# Changing a minibinder against a dihydroxyacetophenone dioxygenase family protein, round by round

The target is a 2,4'-dihydroxyacetophenone dioxygenase family protein from Cupriavidus, possibly one domain of it: MQVYSRKFHNPRGVQAAVNPLPPDARPDIFFGNLTDIDDIRWISQADGVSFLPLCLGVTQGYYVNLLRVRKSGVLSCHKHFGAVHAVVLKGRWFYLEHEEMYTEGSFIMEPPGETHTLVVPDDVPEMVTWFHAMAGYIYLEDGNIIGHEDVFTKLNAARRHYEENGLDQRDLDKLIR

The starting binder is a 79-residue helical minibinder: LSPEEKEFVLEMAKDMVGIDDKEEFKEAIRKKFLFESEKKFGRKLTADEIYEISKAFYALLREFREKEGLDPYISFQSQ

Co-folded model of the target and the binder:
Amino acid sequence: MQVYSRKFHNPRGVQAAVNPLPPDARPDIFFGNLTDIDDIRWISQADGVSFLPLCLGVTQGYYVNLLRVRKSGVLSCHKHFGAVHAVVLKGRWFYLEHEEMYTEGSFIMEPPGETHTLVVPDDVPEMVTWFHAMAGYIYLEDGNIIGHEDVFTKLNAARRHYEENGLDQRDLDKLIR
Amino acid sequence: LSPEEKEFVLEMAKDMVGIDDKEEFKEAIRKKFLFESEKKFGRKLTADEIYEISKAFYALLREFREKEGLDPYISFQSQ
Repeated sequence: MQVYSRKFHNPRGVQAAVNPLPPDARPDIFFGNLTDIDDIRWISQADGVSFLPLCLGVTQGYYVNLLRVRKSGVLSCHKHFGAVHAVVLKGRWFYLEHEEMYTEGSFIMEPPGETHTLVVPDDVPEMVTWFHAMAGYIYLEDGNIIGHEDVFTKLNAARRHYEENGLDQRDLDKLIR
Repeated sequence: LSPEEKEFVLEMAKDMVGIDDKEEFKEAIRKKFLFESEKKFGRKLTADEIYEISKAFYALLREFREKEGLDPYISFQSQ
């Protein structure tokens, strides 16, 4: 019996090697290359805005997706109710309410309750950003709620898109956690 | 920046120098860029114009806040 004790002692003799995951545990999700995903897999969210789901946490109420924007200018204002993490993969963009320009390789953390207006510079034909979002967000117009997004709106949109395009629903089922 | 853009930046920094509340500051930003700018310039600003004006605004805001004895760097959560 080999005890793994480099960082933590094991006062009760339980070893990681003899405590396998039960069969109920869901497997890893893997994408080999996020920059080479077939265009048909992207789901339209709005004019010039698409998402690509990576993980749909339907029990805990989160989602991980790529957002792709192929239009410039001021986009919709929205408010998140959970924390958001982002990494910019391609292009650049900024929030109207902040000074920083987010460029390829930028990491952003947004605490819950933030209201932001996304802006894409005129010379950026496409931006792609990886997002991990807790809970969801509402769209605001003049202080009024005009819509929302959460893991279920994204899953429903993805299922409709897959049905309409003859894509295998099992590919989406693999992303549900 | 054009002379009109410089005037807009100056007015914006003067109007906003005393704002320390995060939501009030963000709402003021949206009002300036999405409503007041259109009235001032007679058209919607482009994304590039918004960015250049914003950079100039933050630089001037830091100057104005320092002159007022305030932290020149706004903490959006310090209220």

The target site combines strand residues (Cys77, Glu114, Thr115, Thr117, Val119) with loop residues (Gly73, Val74, Phe94, Leu96 to Met101, and Val120 to Asp123). It is greasy in places and rich in acids.

The starting binder meets it with two helices. On helix 2, Lys26 and Arg30 form salt bridges with target Glu114 and Glu97, while Ile29, Phe33 and Leu34 cover Leu96. On helix 3, Ala47 and Asp48 sit by target Pro121 and Asp122, Ile50 and Tyr51 rest against Phe94, and Tyr58 and Arg62 reach Glu97 to Glu99. Thr46, in the loop just before helix 3, hydrogen-bonds to Asp122.

All the structures and shifts in binding described here were computed; none was measured. Each round's mutations were made on the best design so far, called the reference.

## Round 1: Y58R

This mutation, near the end of helix 3, was predicted to leave binding about the same, so the reference stayed as it was. Tyr58 made a side-chain hydrogen bond to the backbone of target Glu97 and lay against His98 and Glu99. Arg58 made those same contacts. Its positive charge formed no salt bridge with Glu99 in this model, which may be why nothing was gained.

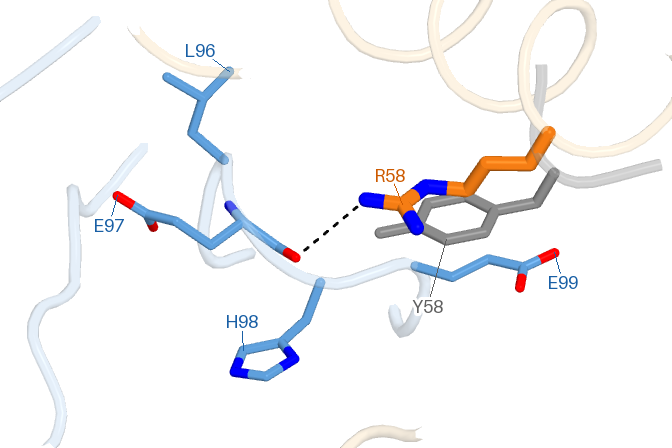
Y58R with target residues Leu96, Glu97, His98 and Glu99; the old side chain is gray, the new one orange and the target blue. These views use one predicted model apiece and draw its polar contacts as dashes; only those that persist from model to model count as bonds in the text.

## Round 2: A47Q

Swapping the small Ala47 at the start of helix 3 for glutamine was predicted to impair binding severely, and it was dropped. Ala47 had rested on target Pro121. With Gln47, the model no longer settled on a reliable placement, so there are no new contacts to read. The likely problem is size: glutamine is much bulkier than alanine.

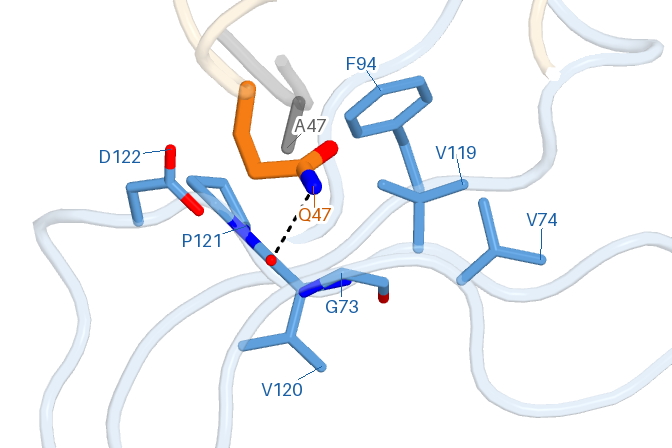
A47Q with target residues Gly73, Val74, Phe94, Val119, Val120, Pro121 and Asp122.

## Round 3: T46N/I50V/Q77E

Together, these three mutations were predicted to impair binding, and the reference was kept. Asn46 still touched target Asp122 but lost the hydrogen bond Thr46 had made to it. Val50 stayed against Phe94 with a smaller side chain, and position 77, in the C-terminal tail, had no steady contact before or after. Elsewhere, binder Leu34 let go of target Val74. The missing hydrogen bond may have contributed, but the round cannot separate the three changes.

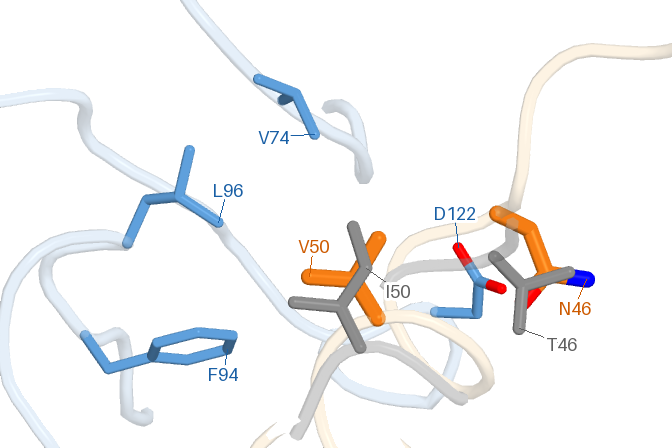
I50V and T46N with target residues Val74, Phe94, Leu96 and Asp122.

## Round 4: A47M

Methionine at position 47 was predicted to impair binding badly, so Ala47 remained. Once again the contact with target Pro121 gave way to a model without a dependable pose. Methionine is greasy where glutamine is polar, yet both failed here, which suggests that bulk matters more than polarity at this spot.

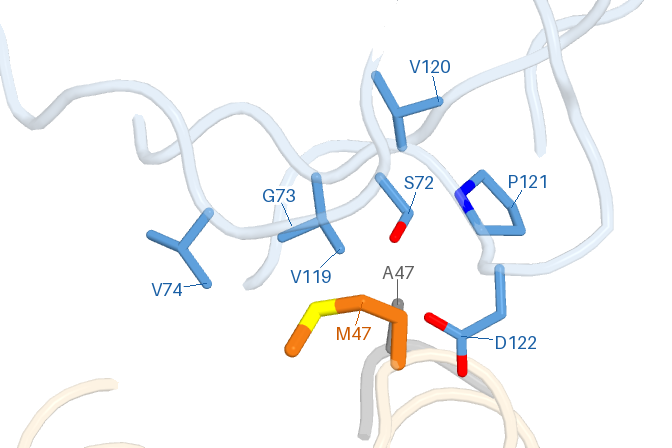
A47M with target residues Ser72, Gly73, Val74, Val119, Val120, Pro121 and Asp122.

## Round 5: A47G/D48N/Y51W

This trio was predicted to improve binding, and all three mutations joined the reference. Gly47 gave up the contact with target Pro121 but made a backbone hydrogen bond to Asp122. Asp48 had placed a negative charge close to target Asp122 and Asp123; Asn48 removed that charge and kept its side-chain hydrogen bond to the backbone of Asp122. Trp51 still covered Phe94 and Met101 and now also touched Glu99 and Glu100. Relief of the charge repulsion is a plausible contributor, though the gain belongs to the set.

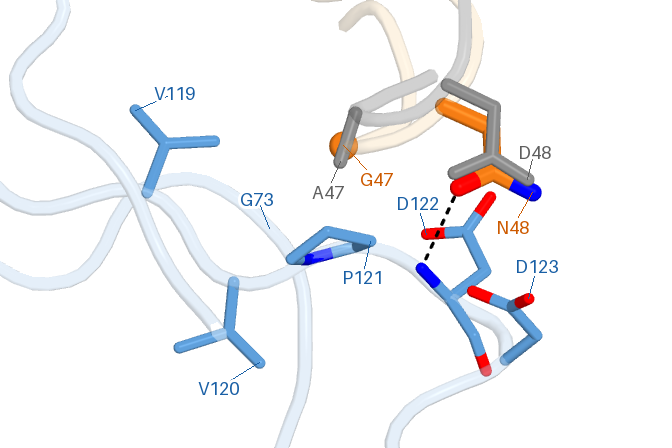
A47G and D48N with target residues Gly73, Val119, Val120, Pro121, Asp122 and Asp123.

## Round 6: Y58R

The mutation from round 1, repeated on the new reference, was this time predicted to improve binding, and Arg58 was carried forward. In this reference, Tyr58 only leaned on target Glu99. Arg58 kept that contact, added a salt bridge with Glu99, and hydrogen-bonded through its side chain to the backbone of Glu97. The new charge pairing probably helped, even though binder Lys22 lost its salt bridge with Glu114. The same mutation can count differently once its surroundings change.

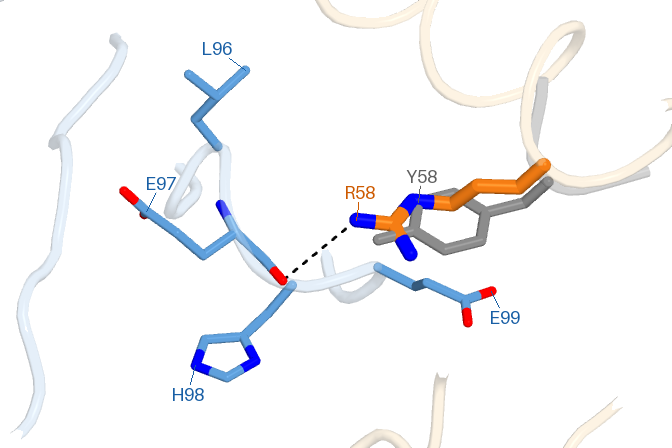
Y58R with target residues Leu96, Glu97, His98 and Glu99.

## Round 7: R30K/F35H/R58N

This combination was predicted to impair binding severely, and none of it was kept. In the reference, Arg30 paired with target Glu97, touched Thr115 and hydrogen-bonded to its backbone; Phe35 lay against Asp142; and Arg58 held Glu97 and Glu99. The mutant's pose was too uncertain to show what replaced these contacts. Asparagine carries no charge to pair with Glu99, which may be part of the loss, but the three changes cannot be told apart.

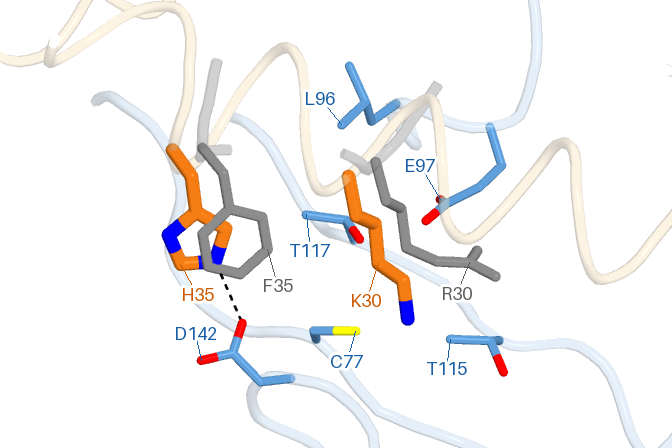
R30K and F35H with target residues Cys77, Leu96, Glu97, Thr115, Thr117 and Asp142.

## Round 8: E63K/Y73S/Q77S

Binding was predicted to hold steady with these three mutations, so the reference did not change. None of the original residues had a steady contact with the target. Lys63 and Ser73 had none either, and Ser77 only grazed His98, Glu99 and Glu100. The neighboring Ser78 lost a hydrogen bond to Glu100, with no visible penalty. Little change is what one would expect at the edge of an interface.

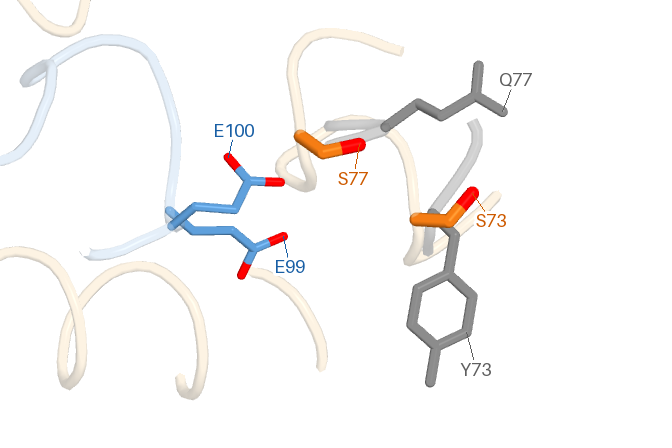
Q77S and Y73S with target residues Glu99 and Glu100.

## Round 9: I29V/R58I/Q79D

These mutations were predicted to impair binding, and the reference stood. Val29 still covered target Leu96, and position 79 went from a faint touch on Glu100 to nothing steady. The larger change was at position 58, where Arg58's salt bridge with Glu99 and hydrogen bond to the backbone of Glu97 shrank to a slight contact between Ile58 and Glu99. Isoleucine cannot pair with an acid, a likely but unisolated cause.

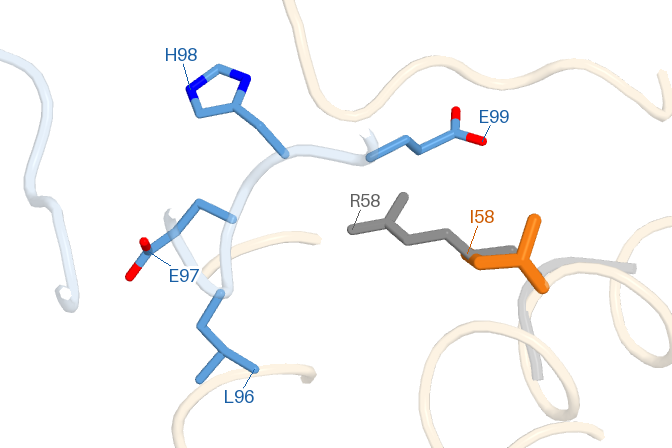
R58I with target residues Leu96, Glu97, His98 and Glu99.

## Round 10: T46L/G47Q/I50V

Here a much weaker binder was predicted, and all three mutations were discarded. Leu46 lost Thr46's hydrogen bond to target Asp122. Gln47 kept the backbone hydrogen bond to Asp122 and gained contacts with Gly73, Val119, Val120 and Pro121, while Val50 still met Phe94. More contacts did not mean better predicted binding. Crowding by the larger residue at 47 would fit, though its partners may share the blame.

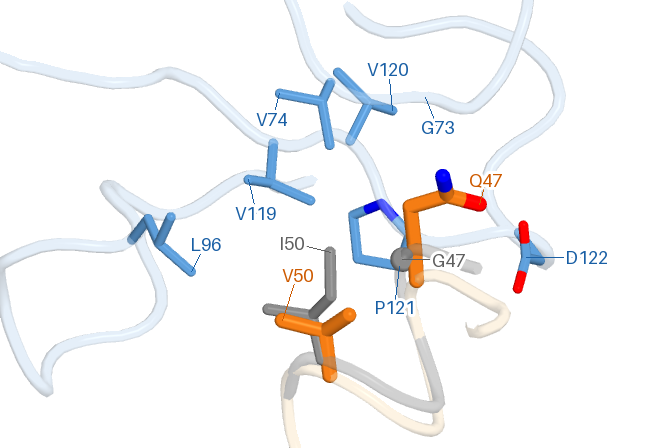
G47Q and I50V with target residues Gly73, Val74, Leu96, Val119, Val120, Pro121 and Asp122.

## Round 11: S54A/F57L/F76S

This set was predicted to improve binding, and all three mutations entered the reference. The contacts do not explain why. Positions 54 and 57, on helix 3, had no steady contact with the target before or after, and position 76, in the tail, just brushed Glu99 in both versions. Ser78 even lost its hydrogen bond to Glu100.

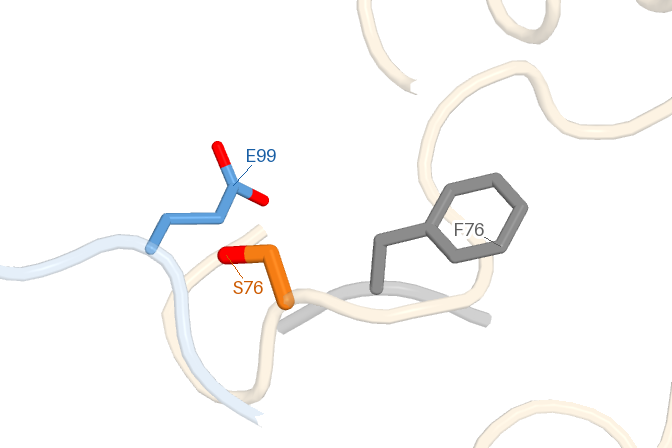
F76S with target residue Glu99.

## Round 12: Q77S

Tested alone, this tail mutation was predicted to make no real difference to binding, and Gln77 stayed. Gln77 had no steady contact with the target, whereas Ser77 formed a hydrogen bond to Glu100. One polar contact at the rim apparently adds little.

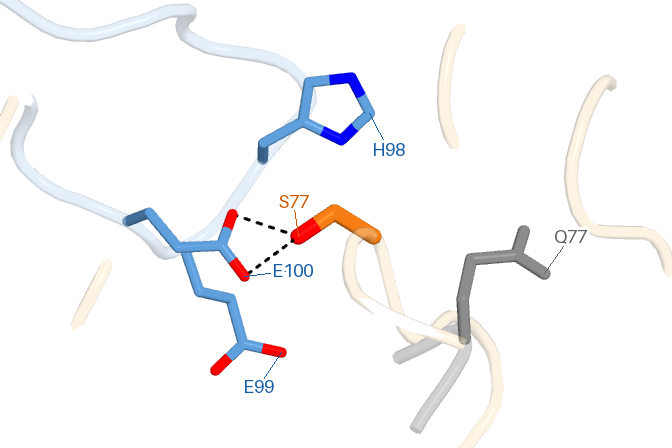
Q77S with target residues His98, Glu99 and Glu100, the old binder laid onto the new pose.

## Round 13: R30H/R58E/S75Q

The three together were predicted to impair binding severely, and the reference was retained. His30 kept a hydrogen bond to target Glu97 but lost Arg30's salt bridge and its bond to the backbone of Thr115. Glu58 put a negative charge beside Glu99, and Gln75 lost Ser75's hydrogen bond to that same residue. Repulsion between the two glutamates probably hurt, but no single change can be held responsible.

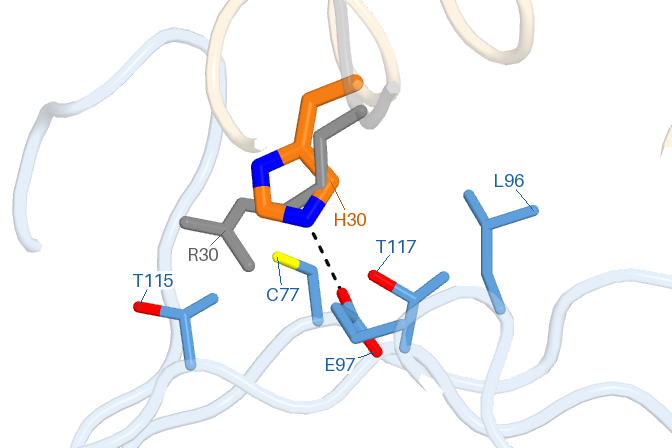
R30H with target residues Cys77, Leu96, Glu97, Thr115 and Thr117.

## Round 14: K26Y/N48Q/I50Q

A severe loss of binding was predicted for this group, so it went no further. Tyr26 still touched target Glu97 but lost Lys26's salt bridge with Glu114, which binder Lys22 picked up. Gln48 swapped a side-chain hydrogen bond to Asp122's backbone for one from its own backbone. Gln50 made only faint contacts where Ile50 had sat firmly on Phe94. Placing a polar side chain against that greasy surface is one plausible cause among three.

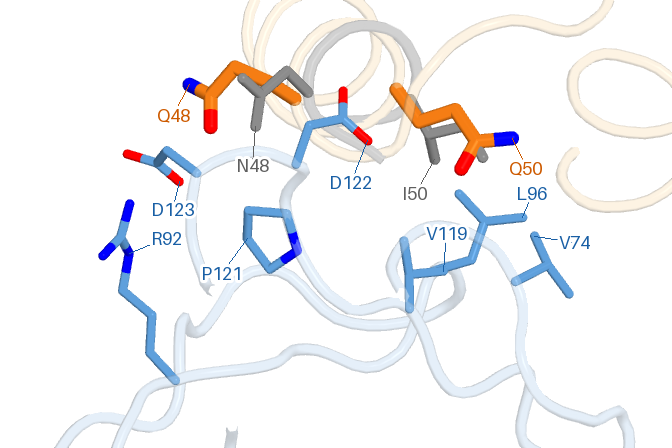
N48Q and I50Q with target residues Val74, Arg92, Leu96, Val119, Pro121, Asp122 and Asp123.

## Round 15: E23K/F33Y/L34M

These helix 2 mutations were predicted to impair binding, and the reference was unchanged. Lys23 removed a negative charge close to target Glu114, and Tyr33 still covered Leu96. Leu34, however, had sat on Val74, Leu96 and Thr117, while Met34 only skimmed Val74, Cys77 and Thr117. That looser greasy contact may have outweighed the charge relief.

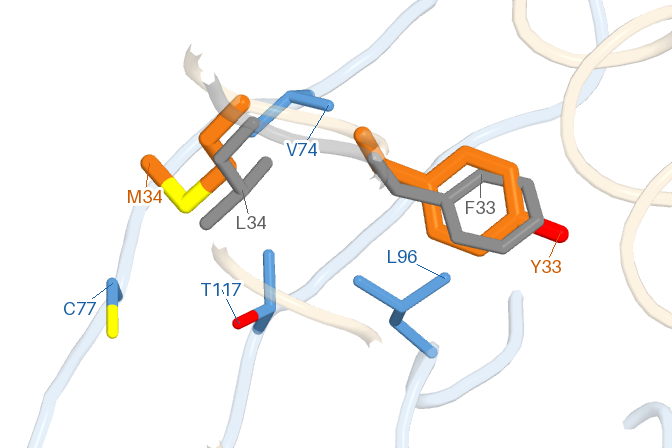
L34M and F33Y with target residues Val74, Cys77, Leu96 and Thr117.

## Round 16: R30Y/I50A/S75N

This trio was predicted to impair binding drastically, and it was rejected. At stake were Arg30's salt bridge with target Glu97, Ile50's contact with Phe94 and Ser75's hydrogen bond to Glu99. The model found no trustworthy pose for the mutant, so their fates are unknown. Tyrosine lacks the charge to pair with Glu97, which may have contributed.

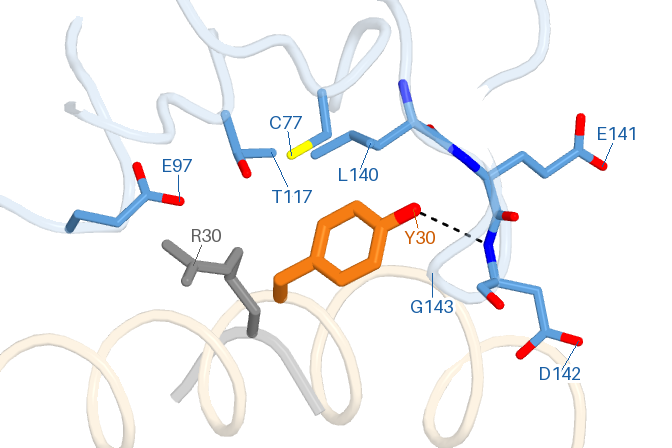
R30Y with target residues Cys77, Glu97, Thr117, Leu140, Glu141, Asp142 and Gly143.

## The best design and what this target wants

The best design was the reference set in round 11, carrying A47G/D48N/Y51W, Y58R and S54A/F57L/F76S. Its binding was predicted to be far better than the starting binder's: LSPEEKEFVLEMAKDMVGIDDKEEFKEAIRKKFLFESEKKFGRKLTGNEIWEIAKALRALLREFREKEGLDPYISSQSQ

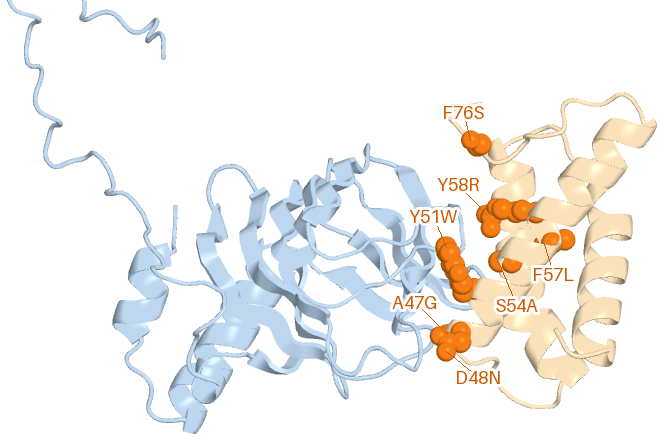
The whole final complex, target pale blue and binder pale orange, with the side chains that differ from the start as orange spheres.

The predictions favor positive charge facing the target's acids. Arg30 meets Glu97 and Thr115, and every set that replaced it fared far worse, although never in isolation. Arg58 suits the stretch from Leu96 to Glu99; it helped on its own, but only after round 5, and the sets that swapped it for Asn, Ile or Glu all lost ground. Lys26, opposite Glu114, was changed only once, in a losing group.

Position 47 calls for a very small residue. Gln and Met each failed there alone, while Gly arrived in a winning set. Next to it, a neutral Asn48 looks better suited than Asp to the acidic Asp122 and Asp123, and Thr46 is best left able to hydrogen-bond to Asp122, though neither point was tested singly.

The greasy patch around Phe94 and Leu96 favors Ile50, Trp51, Phe33 and Leu34. Sets with a smaller or polar residue at 50 all lost, again with other changes present. The tail around position 77 tolerates change but offers little gain. What to avoid, then, is bulk at 47, negative charge near the target's acids, and polar side chains against Phe94. Whether any of these designs truly binds remains unknown.